Client: The target is a DUF1488 domain-containing protein from Roseovarius.

Target sequence: MIIRQFRFDDLRFSSDAEEHRAIAILTTDISTLCLMTSAKLQSDVPPASLAEALAEDALRQIRRMPEYRRQADAVQVAEDAPKEFQRAS

Starting nanobody, numbered sequentially along the chain: QLQLVESGGGLVQAGGSMRLSCAASGSISSYFMGWHRQAPGKQRELVAAILGGLIIYDDSVKGRFTISRDNTKNTVYLQMNSLKVEDTAVYYCARRSFGSYGGDSYWGQGTQVTVSS

Folding the sequences together gives this model.
Amino acid sequence: MIIRQFRFDDLRFSSDAEEHRAIAILTTDISTLCLMTSAKLQSDVPPASLAEALAEDALRQIRRMPEYRRQADAVQVAEDAPKEFQRAS
Amino acid sequence: QLQLVESGGGLVQAGGSMRLSCAASGSISSYFMGWHRQAPGKQRELVAAILGGLIIYDDSVKGRFTISRDNTKNTVYLQMNSLKVEDTAVYYCARRSFGSYGGDSYWGQGTQVTVSS
């Protein structure tokens, strides 16, 4: 699987859980994937740190799938992907 | 066990430029590689991260800093331009782990960057 773009939608923060949540939408060479992602970070975390953490959670979920969990290299991000993450408003 | 070694830090005047390098003892191609910095009395914070062609910058460095990598040398770079006194910090290279293979992030020892007015 080659991921060509990450996009986040419906970003929200839960003060009770101290947790950010978003729908990660991944454009790949095979299909489009939609995943619920989360990061346990404080509400004022810098946007760059949040984007990295949510992307990490999305990749963690994909790499745990039966198709991919045997090989770390089975899931790659394209070298010609956009230079910065897209964010949905 | 992955080893990360930073180099290229030092003293530079405000408005100057500097390039940091991070040599990895193993593959970096499938991982977020990043630069973090820690100023005295402050928490370590993300400066820039790269995974394939996906690049993230902290807003404070956008347009001034450029992260890049050379997978054939297992090396990550940070080109820092238009340096400000506020950029003074210890800069750390990191490799982040993802998925069910996850474990610890790996950190280098750090390199001091000092920007004088």

Consultant: All the structures and binding effects we discuss are predicted by computation, not measured.

Client: What does F98Y do in the binder's CDR3?

Consultant: Computed binding stays about level, so the parent sequence keeps Phe98. The phenylalanine rests against target Glu56 and Leu59, whereas tyrosine lies against Leu41, Glu52 and Ala53 and hydrogen-bonds to Glu52. Binder Arg96 loses its salt bridge to that glutamate, so the gain and loss may cancel.

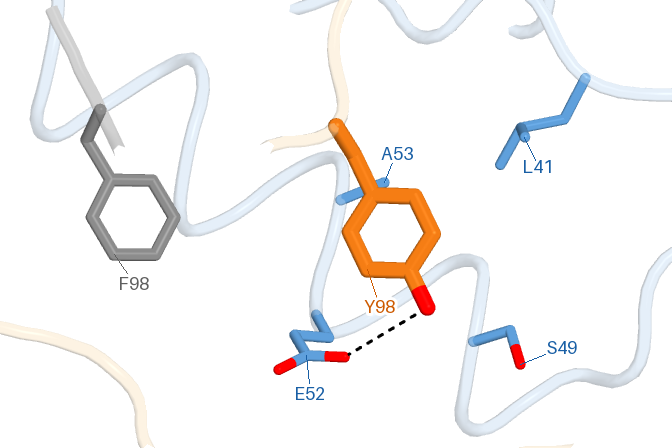
F98Y near target Leu41, Glu52 and Ala53, with the old side chain gray, the new one orange and target residues blue. Throughout, dashed lines are the polar contacts of just the one model drawn; only those that persist from model to model count as bonds in the text.

Client: And I55E, in CDR2?

Consultant: This design is predicted to bind more tightly and becomes the parent sequence. Glu55 retains the backbone hydrogen bond to target Lys83 and now also packs against it. A negative charge plausibly suits that lysine, although no salt bridge appears and several neighboring contacts shift too.

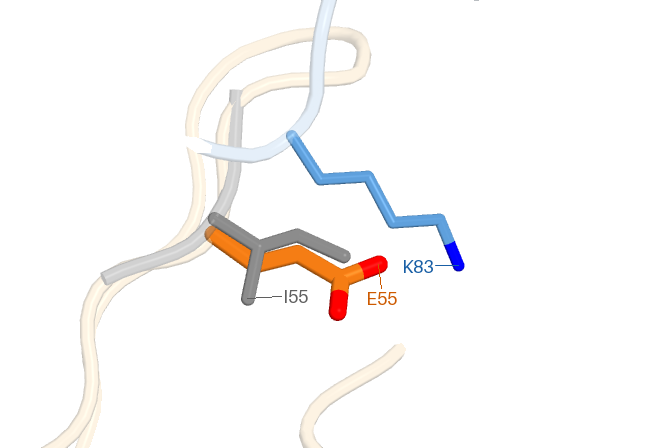
I55E beside target Lys83.

Client: What about reversing a CDR3 charge with R96D?

Consultant: Computed binding goes down sharply. Binder Arg96 forms a salt bridge with target Glu52, while the aspartate variant cannot be placed reliably on the target. A short acidic side chain would remove that pairing and probably be repelled by Glu52 and Glu56 on the target helix.

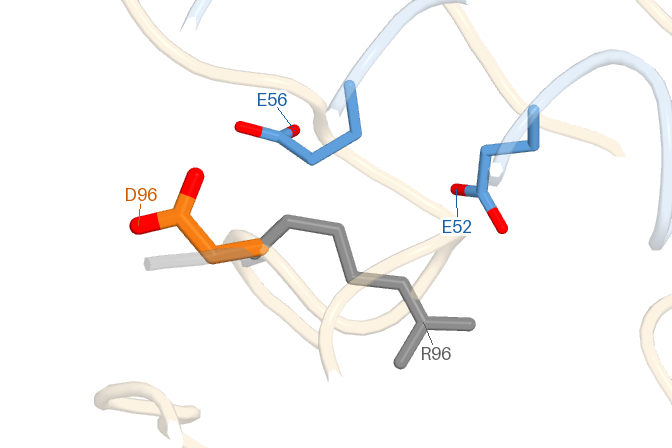
R96D overlaid on the parent pose, near target Glu52 and Glu56.

Client: How does L54F fare in CDR2?

Consultant: It underperforms in silico. Binder Leu54 touches target Glu84 and Phe85; phenylalanine spreads across Gln5, Phe6, Val77, Ala81, Pro82 and Phe85. Meanwhile, binder Ser30 loses its packing with target Asp73, as does binder Phe98 with target Arg63 and Ala72. Accommodating the ring may cost contacts elsewhere.

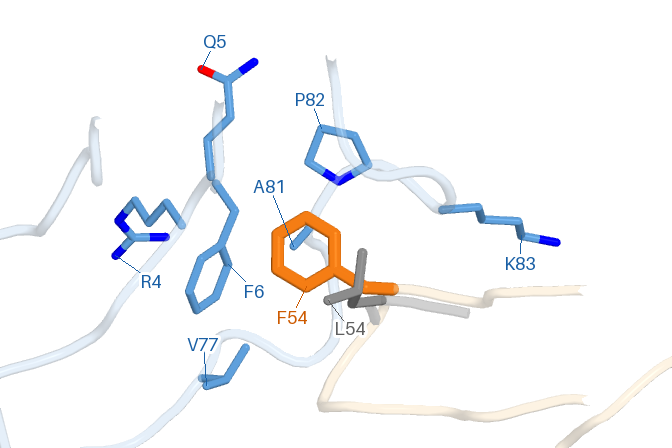
L54F among target Gln5, Phe6, Val77, Ala81 and Pro82.

Client: Next door, what happens with G53I?

Consultant: It is expected to be a much weaker binder. The backbone hydrogen bond to target Ala78 survives, and isoleucine adds contact with Ala78, Glu79 and Asp80. However, binder Leu54 leaves target Glu84 and Phe85, suggesting that a branched side chain disturbs how the loop sits.

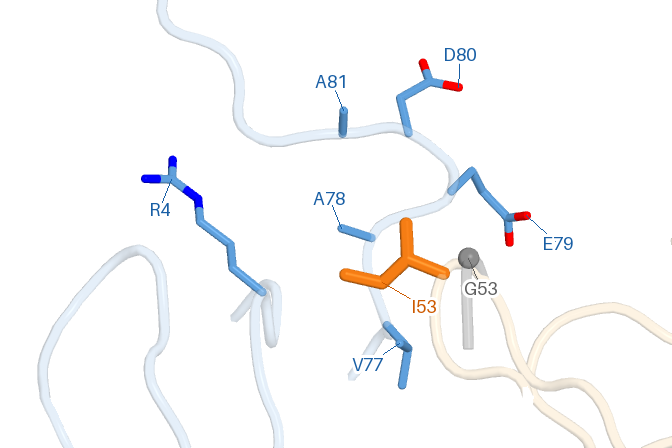
G53I beside target Ala78, Glu79 and Asp80.

Client: What if L51G removes a CDR2 side chain?

Consultant: That is predicted to impair binding severely. Binder Leu51 nestles against target Leu59 and Val77, bridging a helix and a strand. With glycine, no dependable bound arrangement emerges, possibly because this hydrophobic patch is left uncovered.

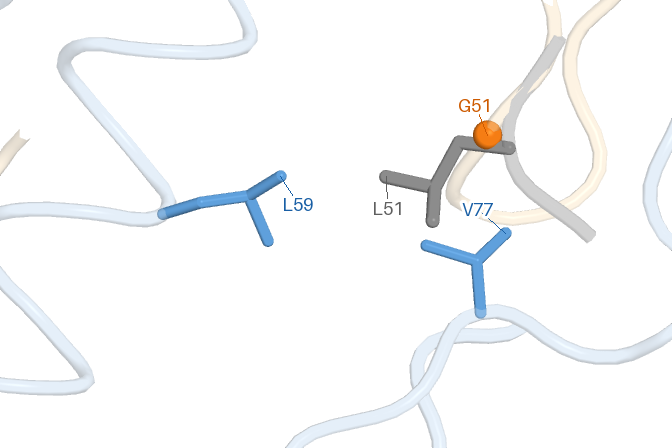
L51G superimposed on the parent pose, with target Leu59 and Val77.

Client: And F32G, in CDR1?

Consultant: Computed binding falls steeply. The binder's Phe32 ring lies along the target helix at Glu52, Ala55, Glu56 and Leu59. Glycine offers nothing to replace that broad surface, which may be why the variant has no convincing docked structure.

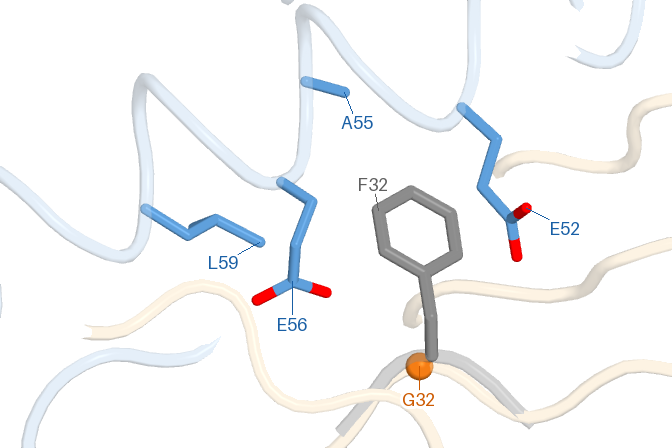
F32G on the parent pose, facing target Glu52, Ala55, Glu56 and Leu59.

Client: What does S30D do in the same loop?

Consultant: The design is predicted to bind far more weakly. Binder Ser30 hydrogen-bonds through its backbone to target Arg63 and also bonds to the backbone of target Asp73. The variant's placement is uncertain, but a larger, negative side chain would plausibly crowd and repel Asp73.

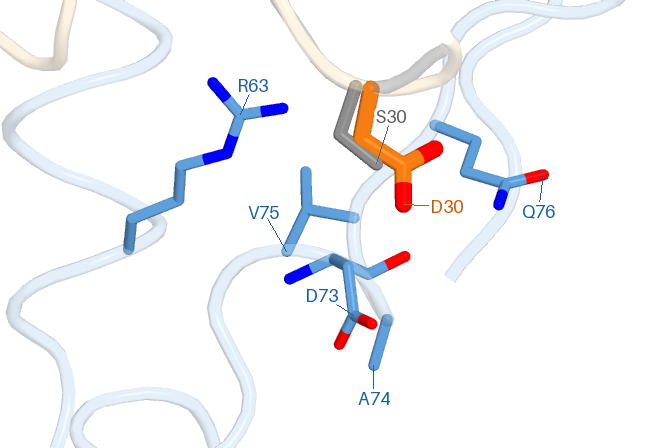
S30D overlaid on the parent pose, near target Arg63, Asp73 and Gln76.

Client: How about G52L, in CDR2?

Consultant: It underperforms badly in silico. Binder Gly52 only grazes target Val77, Ala78 and Glu79, and the leucine variant finds no reliable fit. There may be no room for a side chain, or the loop may need backbone angles that glycine adopts most easily.

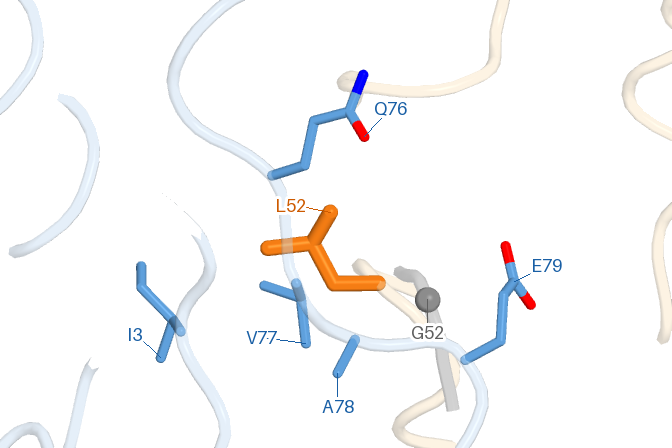
G52L placed on the parent pose beside target Val77, Ala78 and Glu79.

Client: Back in CDR3, what comes of F98S?

Consultant: Computed binding goes up, and F98S joins I55E in the parent sequence. By this stage binder Phe98 rests on target Arg63 and Ala72. Serine packs against target Leu59 and Arg63, hydrogen-bonds to Arg63 and bonds through its backbone to Glu56. Binder Tyr31 also gains a hydrogen bond to target Asp73. A small polar residue seems to let the loop settle against the helix.

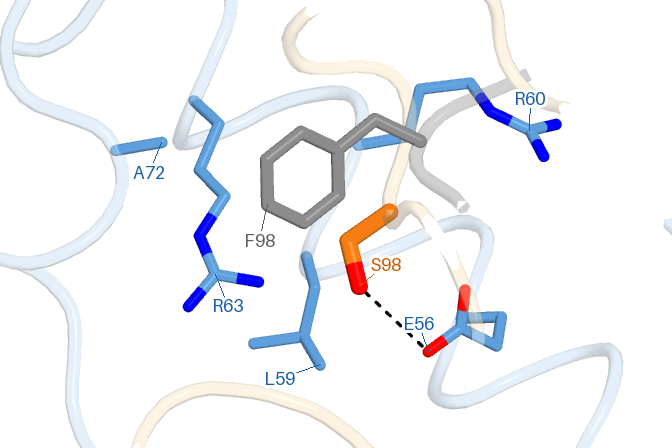
F98S with target Glu56, Leu59, Arg63 and Ala72.

Client: What does R96F do to this new parent?

Consultant: It is predicted to impair binding greatly. Binder Arg96 lies against target Glu52 and Glu56, forming a salt bridge with Glu52. The variant yields no trustworthy complex, perhaps because an uncharged ring is a poor partner for this acidic patch.

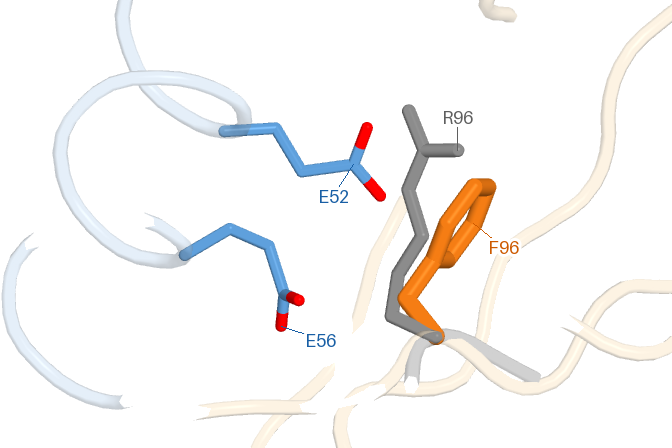
R96F on the parent pose, opposite target Glu52 and Glu56.

Client: And S98K?

Consultant: This design is expected to be a weaker binder, so Ser98 stays. Serine hydrogen-bonds to target Glu56 and Arg63, whereas lysine merely brushes Glu56. Its length, or its positive charge near target Arg63, may prevent the close fit that serine achieves.

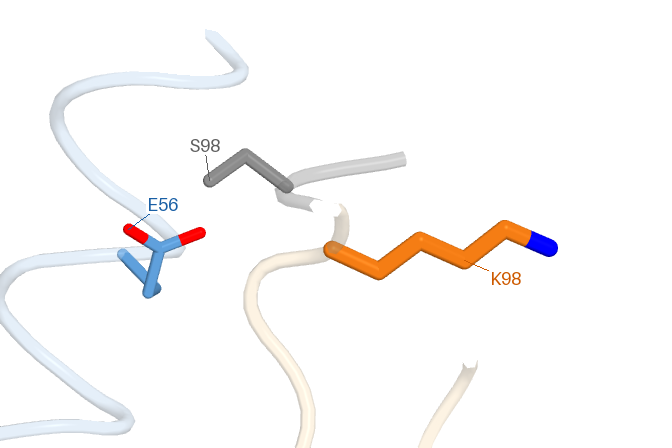
S98K near target Glu56, with the old binder laid onto the new pose.

Client: How does S30D behave now that Ser98 is present?

Consultant: Again, computed binding goes down a long way. Binder Ser30 still engages target Arg63 and Asp73 and here also hydrogen-bonds to Gln76. Aspartate leaves the complex unresolved, suggesting a local mismatch that the CDR3 mutation does not relieve.

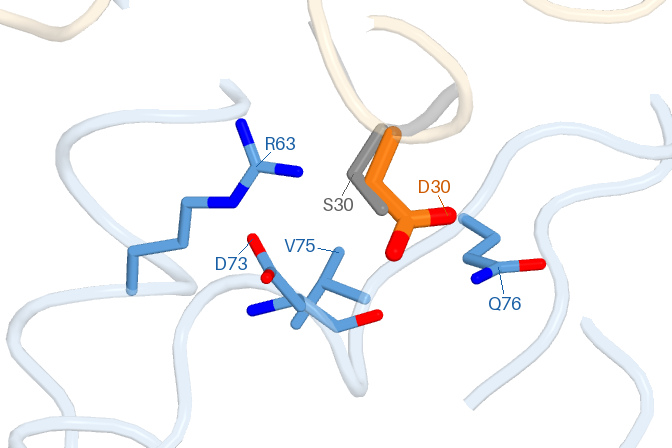
S30D superimposed on the parent pose, with target Arg63, Asp73, Val75 and Gln76.

Client: What about R96Y?

Consultant: The design is predicted to bind much more weakly. No credible bound structure replaces the one in which binder Arg96 meets target Glu52 and Glu56. Tyrosine can donate a hydrogen bond, but like aspartate and phenylalanine it lacks the positive charge and flexible reach that this site seems to favor.

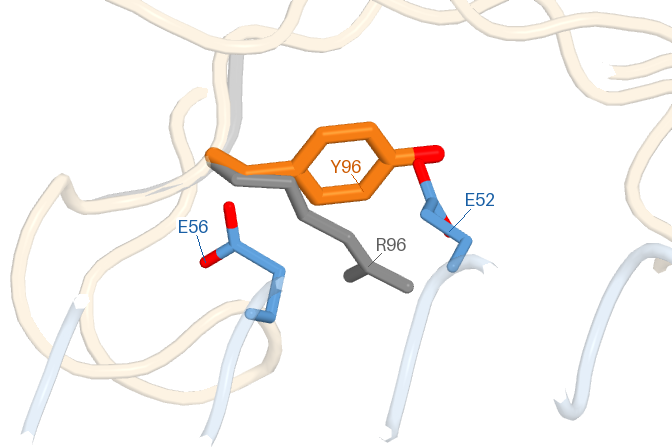
R96Y overlaid on the parent pose by target Glu52 and Glu56.

Client: How does F32V turn out?

Consultant: It underperforms in silico by a wide margin. Valine still touches target Glu52 and Glu56 but misses Ala55 and Leu59, which phenylalanine covers. Binder Ser30 and Tyr31 also lose their hydrogen bonds to target Asp73. Hydrophobic character apparently is not enough without the ring's size.

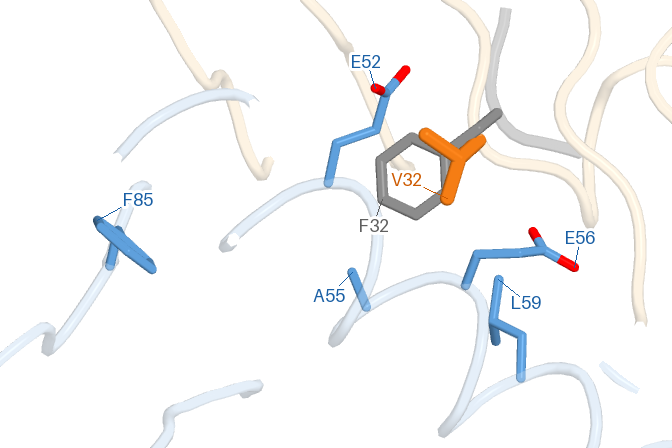
F32V facing target Glu52, Ala55, Glu56 and Leu59.

Client: What is the effect of L54D?

Consultant: Computed binding drops heavily. In the current parent sequence, Leu54 sits against target Phe6 and Phe85. The aspartate variant has no well-defined position on the target, consistent with the cost of burying a charge against aromatic rings.

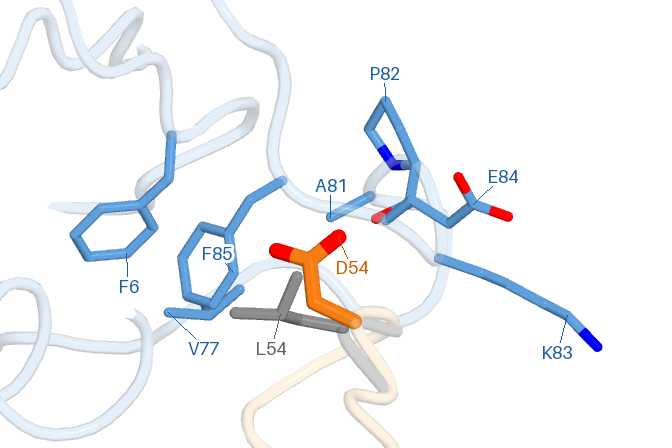
L54D on the parent pose, among target Phe6, Val77, Glu84 and Phe85.

Client: And S97N, in CDR3?

Consultant: This mutation is predicted to improve binding and enters the parent sequence. Both serine and asparagine make only glancing contact with target Glu56. Elsewhere, binder Tyr31 gains packing against target Asp73, while binder Phe32 loses it with target Glu52. These contacts do not clearly explain the gain.

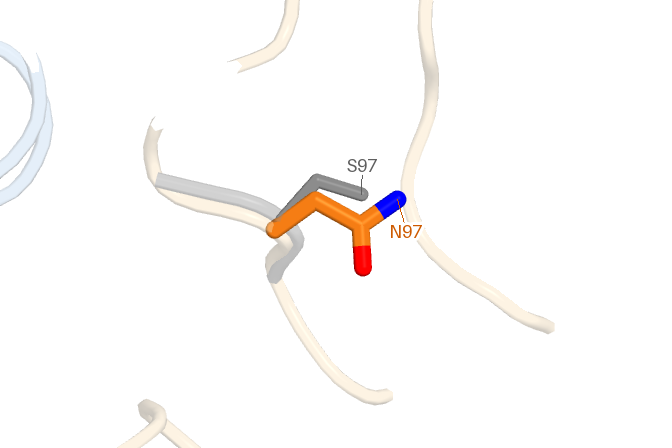
S97N, with no target residue close enough to be drawn.

Client: What does F32N do?

Consultant: It is expected to make a far weaker binder. Phe32 covers target Ala55, Glu56 and Leu59, and with asparagine the nanobody cannot be docked with any certainty. As with glycine and valine, the smaller side chain probably leaves too much of that helix face exposed.

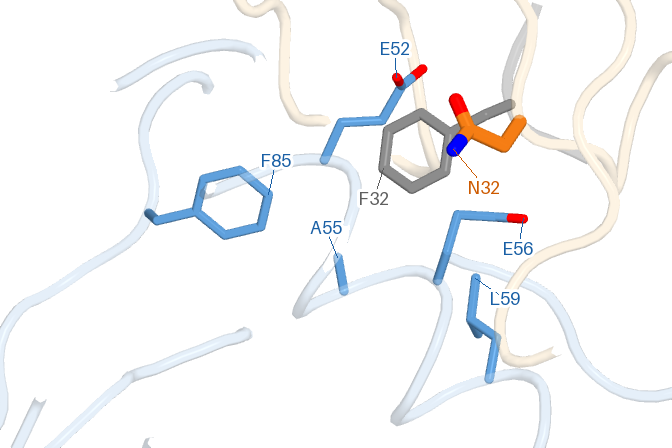
F32N laid onto the parent pose, near target Ala55, Glu56 and Leu59.

Client: And G53N?

Consultant: Computed binding goes down, so Gly53 stays. Its backbone hydrogen bond to target Ala78 gives way to packing on Glu79 and a bond to that residue's backbone. Binder Ser30 and Tyr31 also lose contacts with target Asp73. As with isoleucine, a side chain here may shift the binder at the expense of other contacts.

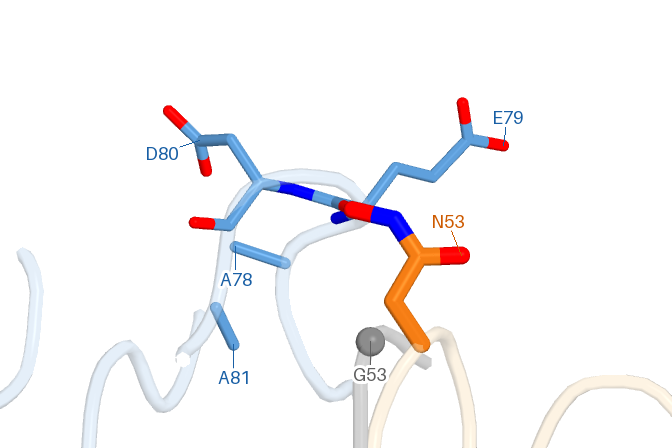
G53N beside target Ala78, Glu79, Asp80 and Ala81.

Client: Which design comes out best overall?

Consultant: The one carrying I55E, S97N and F98S. It is predicted to bind far more tightly than the starting nanobody, and its interface is modelled with confidence.

Final sequence: QLQLVESGGGLVQAGGSMRLSCAASGSISSYFMGWHRQAPGKQRELVAAILGGLEIYDDSVKGRFTISRDNTKNTVYLQMNSLKVEDTAVYYCARRNSGSYGGDSYWGQGTQVTVSS

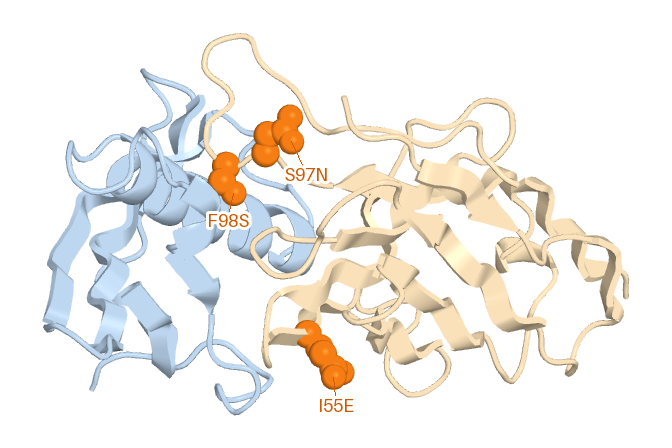
The final complex, with the target pale blue, the binder pale orange and the side chains that differ from the start as orange spheres.

Client: So what does this target want from a binder?

Consultant: Along the target helix, the predictions favor a large ring at binder position 32 to cover Ala55 and Leu59, and arginine at 96 to face Glu52 and Glu56. They also favor small polar residues near target Arg63: binder Ser98, which additionally bonds to target Glu56, and binder Ser30, which joins its neighbor Tyr31 in engaging target Asp73. Asparagine is preferred over serine at binder position 97, for unclear reasons.

In CDR2, they favor Leu51 against target Val77, Leu54 against target Phe6 and Phe85, and Glu55 beside target Lys83. Binder positions 52 and 53 fare best as glycines, with Gly53 bonding backbone to backbone with target Ala78.

The predictions argue against aspartate at binder positions 30, 54 or 96, aromatic rings at 54 or 96, shrinking 32, stripping the side chain from 51, lysine at 98, and added bulk at either glycine. Extra local contact at 53 or 54 comes with losses elsewhere and weaker computed binding, so judge each mutation across the whole interface.